# Shaping a minibinder against pyridoxamine 5'-phosphate oxidase

Our target was a protein from Actinopolymorpha cephalotaxi annotated as pyridoxamine 5'-phosphate oxidase, possibly a single domain of it.

Target sequence: MFDAVKLTPLELAECLHLLGSTQIGRFVFQDRMLLNAHPVHYVLDGASVVFRTEHGAKFRAASQRTVVVFEVDDINADTGVGWSVLVRGPAELVTQPYEIGLVAEALPRQWAYDEPTDFVRVPLDVVQGRRYNGHLQTPRGRRRQRAAAGRGPTLEWPRLTPD

Starting binder: MWRELSRELQRLIRRVGRDGRRAERLARQIRRRLRRDGIDPYIAEIAEIAIARAERVLRRRRRR

Co-folded model of the target and the binder:
Amino acid sequence: MFDAVKLTPLELAECLHLLGSTQIGRFVFQDRMLLNAHPVHYVLDGASVVFRTEHGAKFRAASQRTVVVFEVDDINADTGVGWSVLVRGPAELVTQPYEIGLVAEALPRQWAYDEPTDFVRVPLDVVQGRRYNGHLQTPRGRRRQRAAAGRGPTLEWPRLTPD
Amino acid sequence: MWRELSRELQRLIRRVGRDGRRAERLARQIRRRLRRDGIDPYIAEIAEIAIARAERVLRRRRRR
């Protein structure tokens, strides 16, 4: 039996890379004295995470500039290997027409059957991340760990722009 | 350091619709800083995404 899963902090650059690598996060906010957590389809817009919303609790939180948490993770349930990233900042409505045009180009309507009309952003003011280094869940002497194909197993990330 | 860069990028995006000339100057200043200050290459690439989007808006407004 092995001891606890090791957690290590992620560097900022890795947090930002991971936020840009996936599409689903959790918008965690308070509305009417209740804590809420809603999954959202988001895009990383350089300086913020951005997602579509209909009117309701998420819209109210953003209209009031409530400080929120945005959380993203990808953890393999069998191995305990993965990562999580938290963003903290005020939620904001995207209200200017030219900003709406920018975010609409970046964020397709893959999740809506209804017509969402608003966009919310959470600025990347406070970004924190953790790497989950895994744990053994099988008897010692046999390790059933699938290697992550095509992922960057090193600590260094490749450049995004081709050279 | 990221907080300052993030705030400048947000300012750029908000300014692009109000004052295109100032937005162009700000975009050039941010890029110059990214090259000069030895910013982590991946962080610089993320900043470039925001800058490129702002510049796309500027080009559209000029062409009509």

The site centred on the target's stretch from L44 to S48, flanked by helices bearing L12 to L16 and Y98 to E105, and by a segment from R121 to V127. The binder, a three-helix chain of 64 residues, began without a reliable pose. Every structure and binding effect here was computed, not measured.

## Round 1: R61->L

We begin in the binder's third helix with R61->L, where the unsettled pose left arginine no definable partners. Computed binding stayed about level. Leucine found no lasting contact, and the start remained the running best.

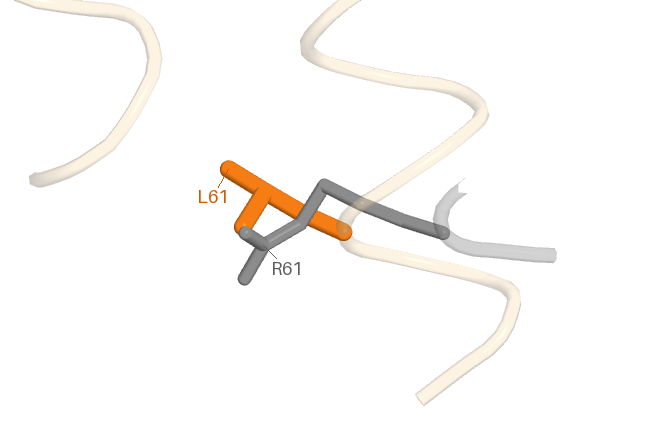
R61->L, with the old side chain gray, the new one orange, and no target residue (blue in these close-ups) near enough to draw. Each close-up shows one of several predicted models, with close polar atoms joined by dashes; the text goes by what most predictions agree on, which may be fewer bonds.

## Round 2: Y42->G

Y42->G replaced a third-helix tyrosine whose contacts were equally undefined. The modelled interface improved, and the change was carried forward. Glycine had no steady contact itself, so the benefit may have come from clearing away a bulky ring.

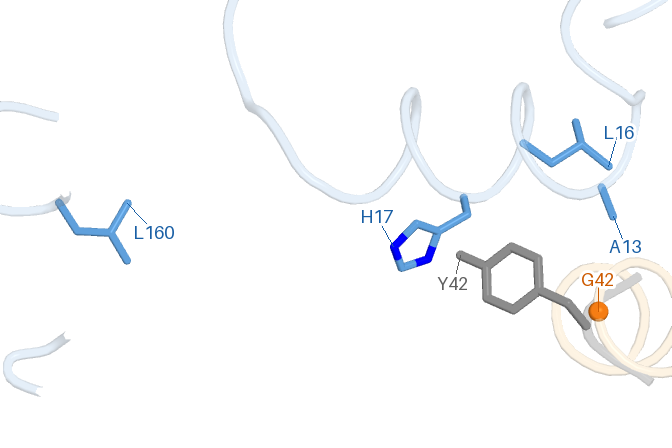
Y42->G beside target A13, L16, H17 and L160.

## Round 3: Q10->N

In the first helix, Q10->N shortened a glutamine that only grazed target A47, S48 and P123. The predicted gain was large, giving a new running best.

Asparagine lay against target A47 and hydrogen-bonded to its backbone and to S48. Being one carbon shorter probably put the amide in the right place. Elsewhere, binder R53 gained a salt bridge to target D45 and a hydrogen bond to the L102 backbone, while binder I13 left target E99.

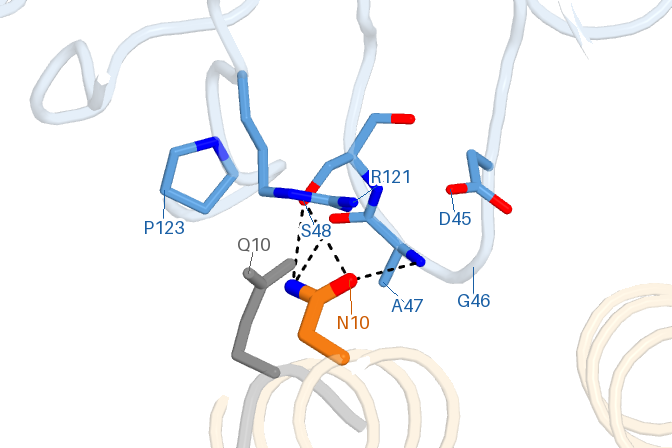
Q10->N with target D45 to S48, R121 and P123.

## Round 4: I39->T

I39->T altered a binder loop residue with no regular target partner. The predicted effect was neutral. Threonine also stayed clear, and although binder I13 lost its packing on target G46, the running best simply stood.

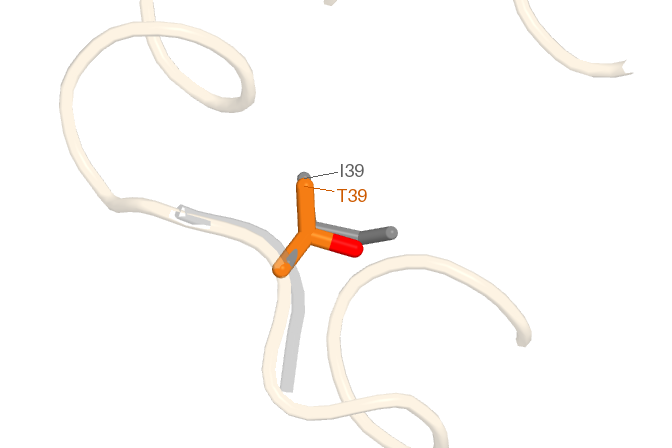
I39->T, with no target residue close enough to draw.

## Round 5: G42->I

G42->I put a branched side chain where the binder's glycine skimmed target A13. Computed binding went down sharply.

Isoleucine leaned on target H17. Binder I13 and A50 came off target G46, while binder I13, R14 and V16 picked up contacts around target Y98 and E99. Since glycine outdid both tyrosine and isoleucine, bulk here probably displaced the binder.

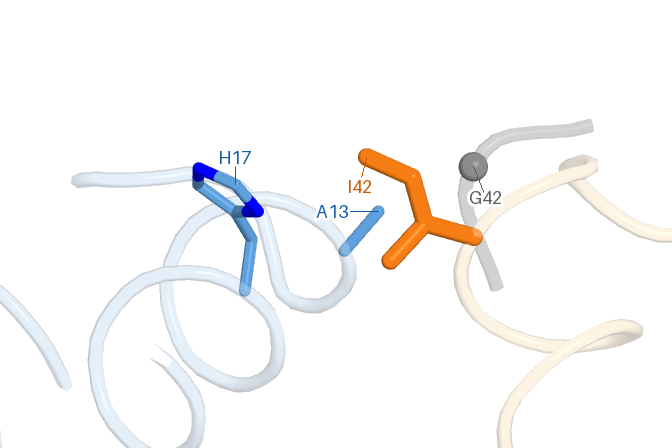
G42->I next to target A13 and H17.

## Round 6: A50->R

Binder A50, in the third helix, rested on target G46. With A50->R, the modelled interface deteriorated badly. Yet arginine touched target L44 and G46 and hydrogen-bonded to the G46 backbone, and binder R14 gained a backbone hydrogen bond to target Y98. Those contacts do not explain the loss; a long, charged group may have been hard to accommodate.

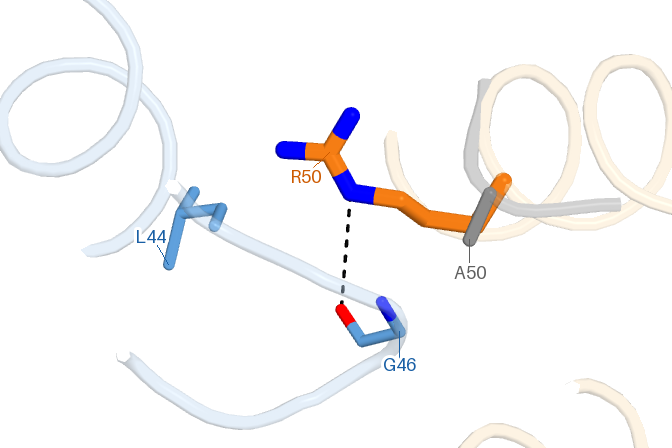
A50->R with target L44 and G46.

## Round 7: G17->M

G17->M added a side chain to the first helix, where glycine brushed target Y98. Predicted affinity hardly moved. Methionine settled against that ring, but binder I13 left target G46, perhaps an even trade. Glycine stayed.

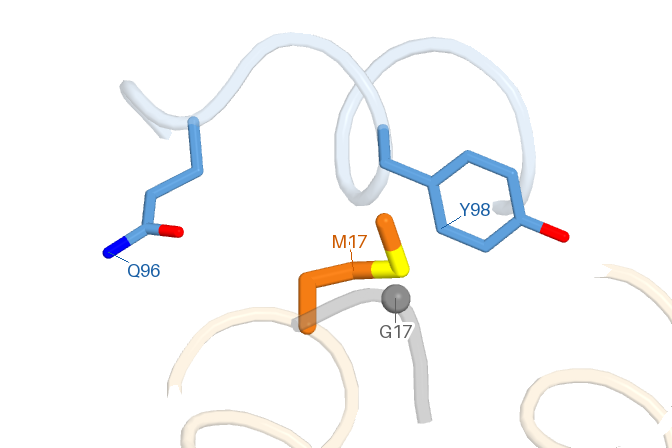
G17->M near target Q96 and Y98.

## Round 8: L34->V

L34->V trimmed a second-helix leucine that had no lasting target contact. There was no clear predicted gain or loss. Valine remained off the interface, while binder G42 and E45 reached target H17, binder R14 bonded to target Y98, and binder I13 left target G46. The change was dropped.

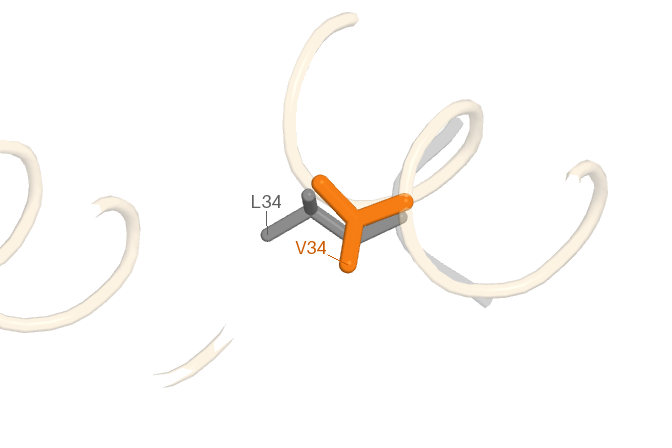
L34->V, with no target residue within drawing range.

## Round 9: N10->Y

N10->Y replaced the binder asparagine that hydrogen-bonded to target A47 and S48. Predicted affinity fell steeply, and no dependable pose remained. A large ring presumably could not reproduce the short amide's bonds, consistent with even glutamine having fitted less well.

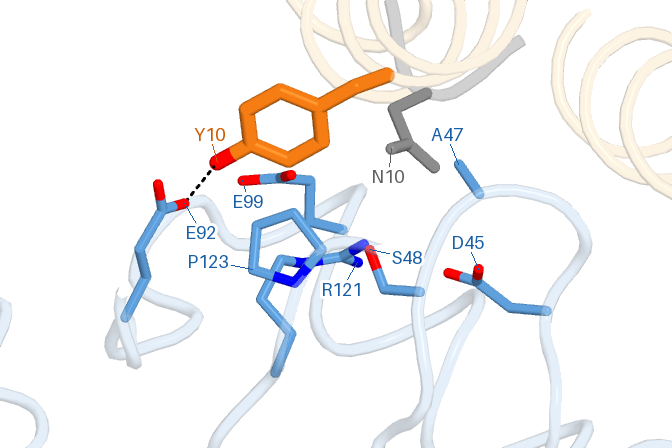
N10->Y among target D45, A47, S48, R121 and P123.

## Round 10: R53->F

In the third helix, R53->F removed the arginine that paired with target D45 and bonded to the L102 backbone. The predicted effect was strongly negative. Phenylalanine made only glancing contact with either, probably because it offered neither a charge nor a hydrogen-bond donor.

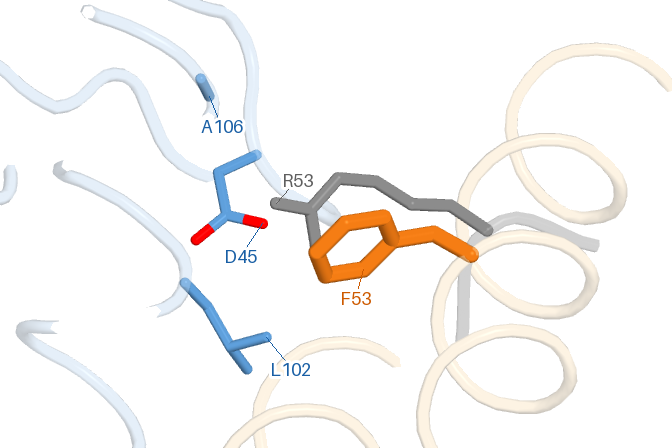
R53->F with target D45, L102 and A106.

## Round 11: D40->W

Binder D40 sat in a loop, just within reach of target A13. D40->W brought a predicted loss. Tryptophan lay against A13, but binder I13 and A50 both left target G46, suggesting that bulk at this edge disturbed the centre.

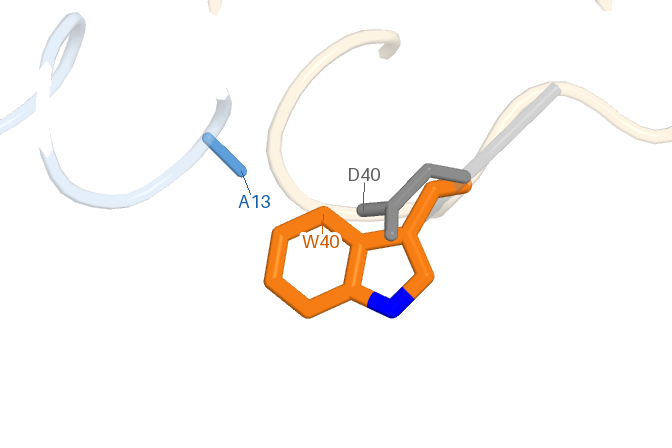
D40->W beside target A13.

## Round 12: L9->W

L9->W enlarged a first-helix leucine nestled against target A47. Computed binding went far down, and the pose became uncertain. The likely reason was too little room for an indole.

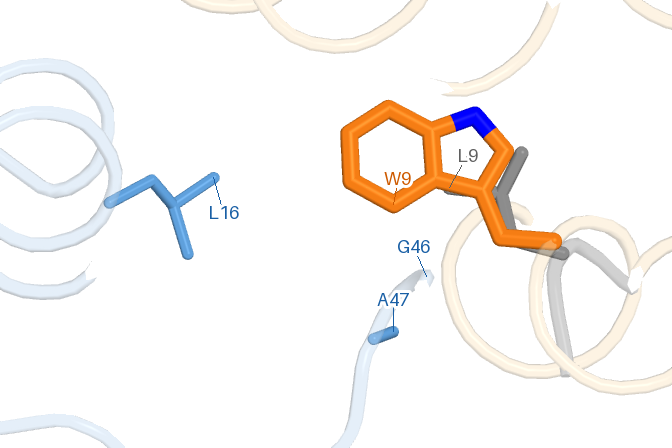
L9->W with target L16, G46 and A47.

## Round 13: I43->V

I43->V shortened a third-helix side chain lying on target L12 and A13. The modelled interface was about as good as before. Valine kept both contacts and added target L16, while binder A50 left target G46. Either branched residue seemed to suit this greasy patch, and isoleucine was retained.

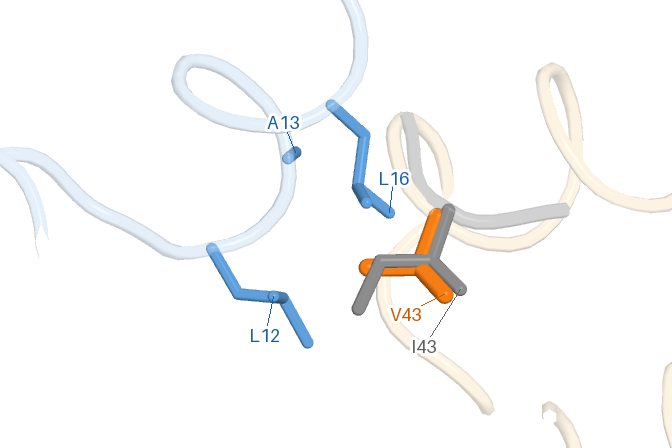
I43->V against target L12, A13 and L16.

## Round 14: R18->N

Binder R18, in the first helix, lay against target Y98 and hydrogen-bonded to it. After R18->N, computed binding was essentially unchanged. Asparagine held no steady contact, but binder V57 met Y98, possibly compensating. The running best kept arginine.

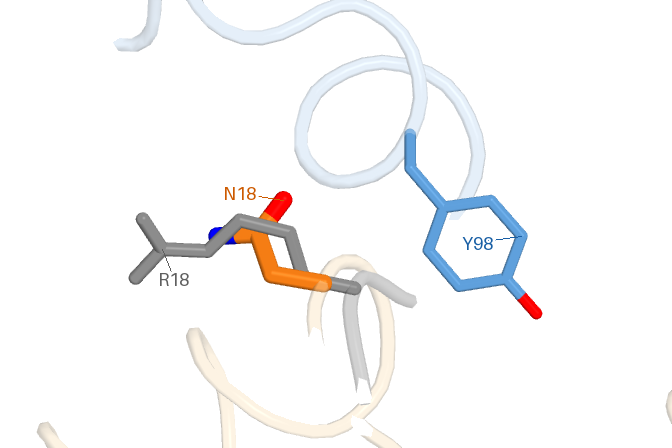
R18->N near target Y98.

## Round 15: I46->F

I46->F placed a ring in the third helix, where isoleucine touched target L16. Predicted affinity rose, making this the running best.

Phenylalanine spanned target L16 and A47, probably filling a hydrophobic space more completely. Binder R3 also gained a salt bridge to target D125, while binder R53 lost its bond to the target's L102 backbone.

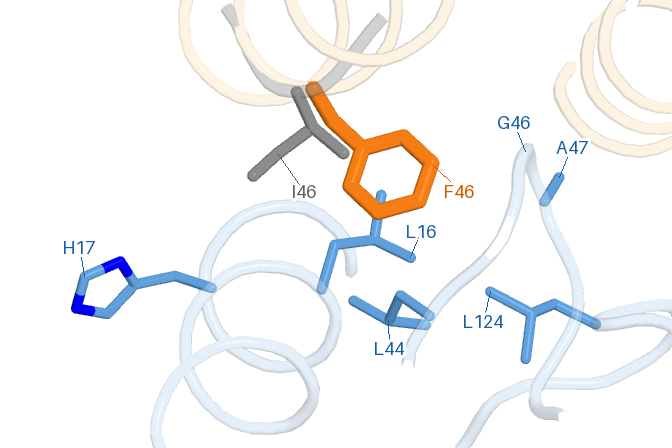
I46->F among target L16, H17, L44, G46, A47 and L124.

## Round 16: A50->Q

A50->Q revisited the binder alanine resting on target G46. The predicted effect was negligible, so alanine stayed. Glutamine kept the packing and hydrogen-bonded to the G46 backbone, while binder R3 lost target D125. Length alone therefore seemed a poor explanation for arginine's earlier loss; charge may have mattered, although the binder had since acquired F46.

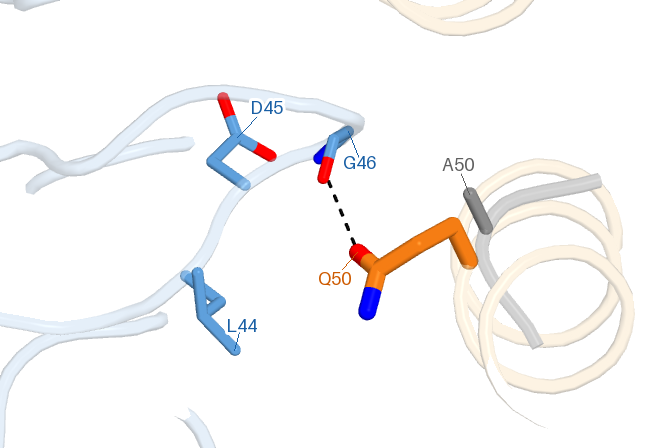
A50->Q with target L44, D45 and G46.

## Round 17: R61->L

R61->L came up again, now with the binder's arginine lying against target Y98. Predicted affinity held steady. Leucine gave up that contact, which apparently contributed little, and the change was not kept.

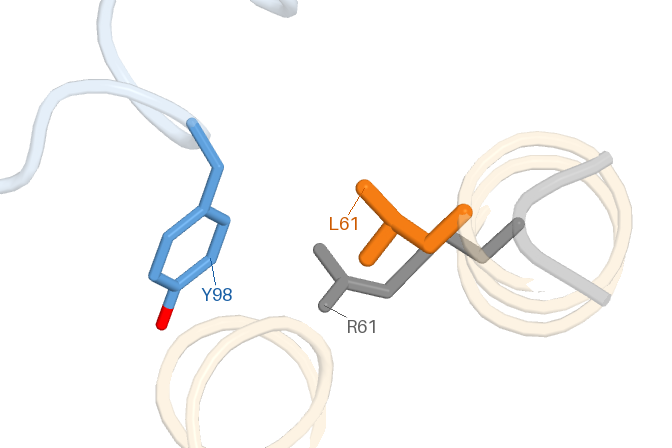
R61->L near target Y98.

## Round 18: L26->I

L26->I exchanged isomers in the second helix, where leucine had no persistent target contact. The modelled interface neither improved nor deteriorated appreciably. Isoleucine also stayed clear, and the bridge from binder R3 to target D125 disappeared. The running best stood.

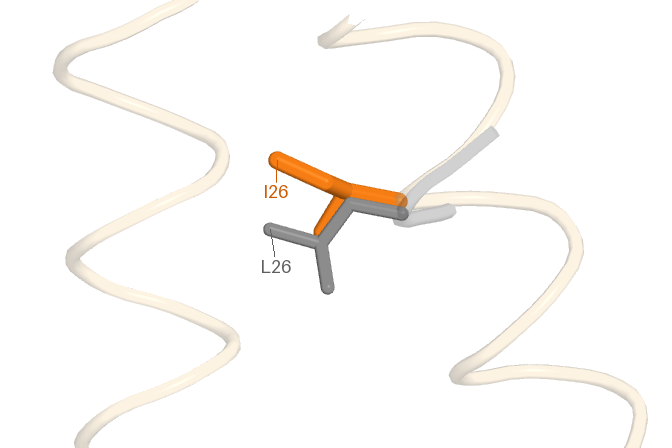
L26->I, with no target residue near enough to draw.

## The resulting design

The best design overall came from round 15 and carried Y42->G, Q10->N and I46->F. It showed a large predicted gain over the start and a confidently modelled interface.

Final binder: MWRELSRELNRLIRRVGRDGRRAERLARQIRRRLRRDGIDPGIAEFAEIAIARAERVLRRRRRR

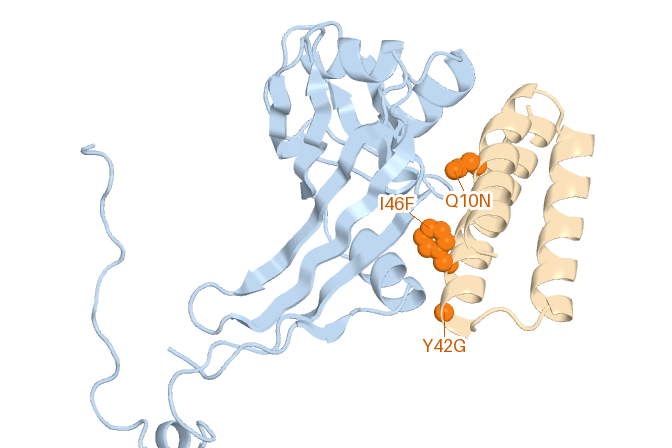
The final complex, with the target pale blue, the binder pale orange, and side chains that differ from the start as orange spheres.

## What this target wants

The predictions favored a close fit around target G46 and A47. That meant a short amide at binder position 10, bonding to target A47 and S48, a leucine-sized side chain at 9, and alanine or glutamine at 50. Binder I13 also rested on target G46.

On the target's L12, A13 and L16 patch, they favored hydrophobic residues: phenylalanine at binder 46 and isoleucine or valine at 43, with glycine alongside at 42. Binder W2 covered target L12, L16, A47 and L124, though it was never varied.

Arginine was favored at binder 53, whose polar partners shifted from target D45 and L102 to the L44 backbone in the final model. Binder R14, also untested, paired with target E92 but sat near the like-charged R121. The bridge from binder R3 to target D125, and individual contacts with target Y98, looked dispensable.

The predictions argued against large rings at binder 9, 10, 40 and 53, bulk at 42, and arginine at 50. Extra contact helped only sometimes, and seemed most useful when it left the fit around target G46 and A47 intact.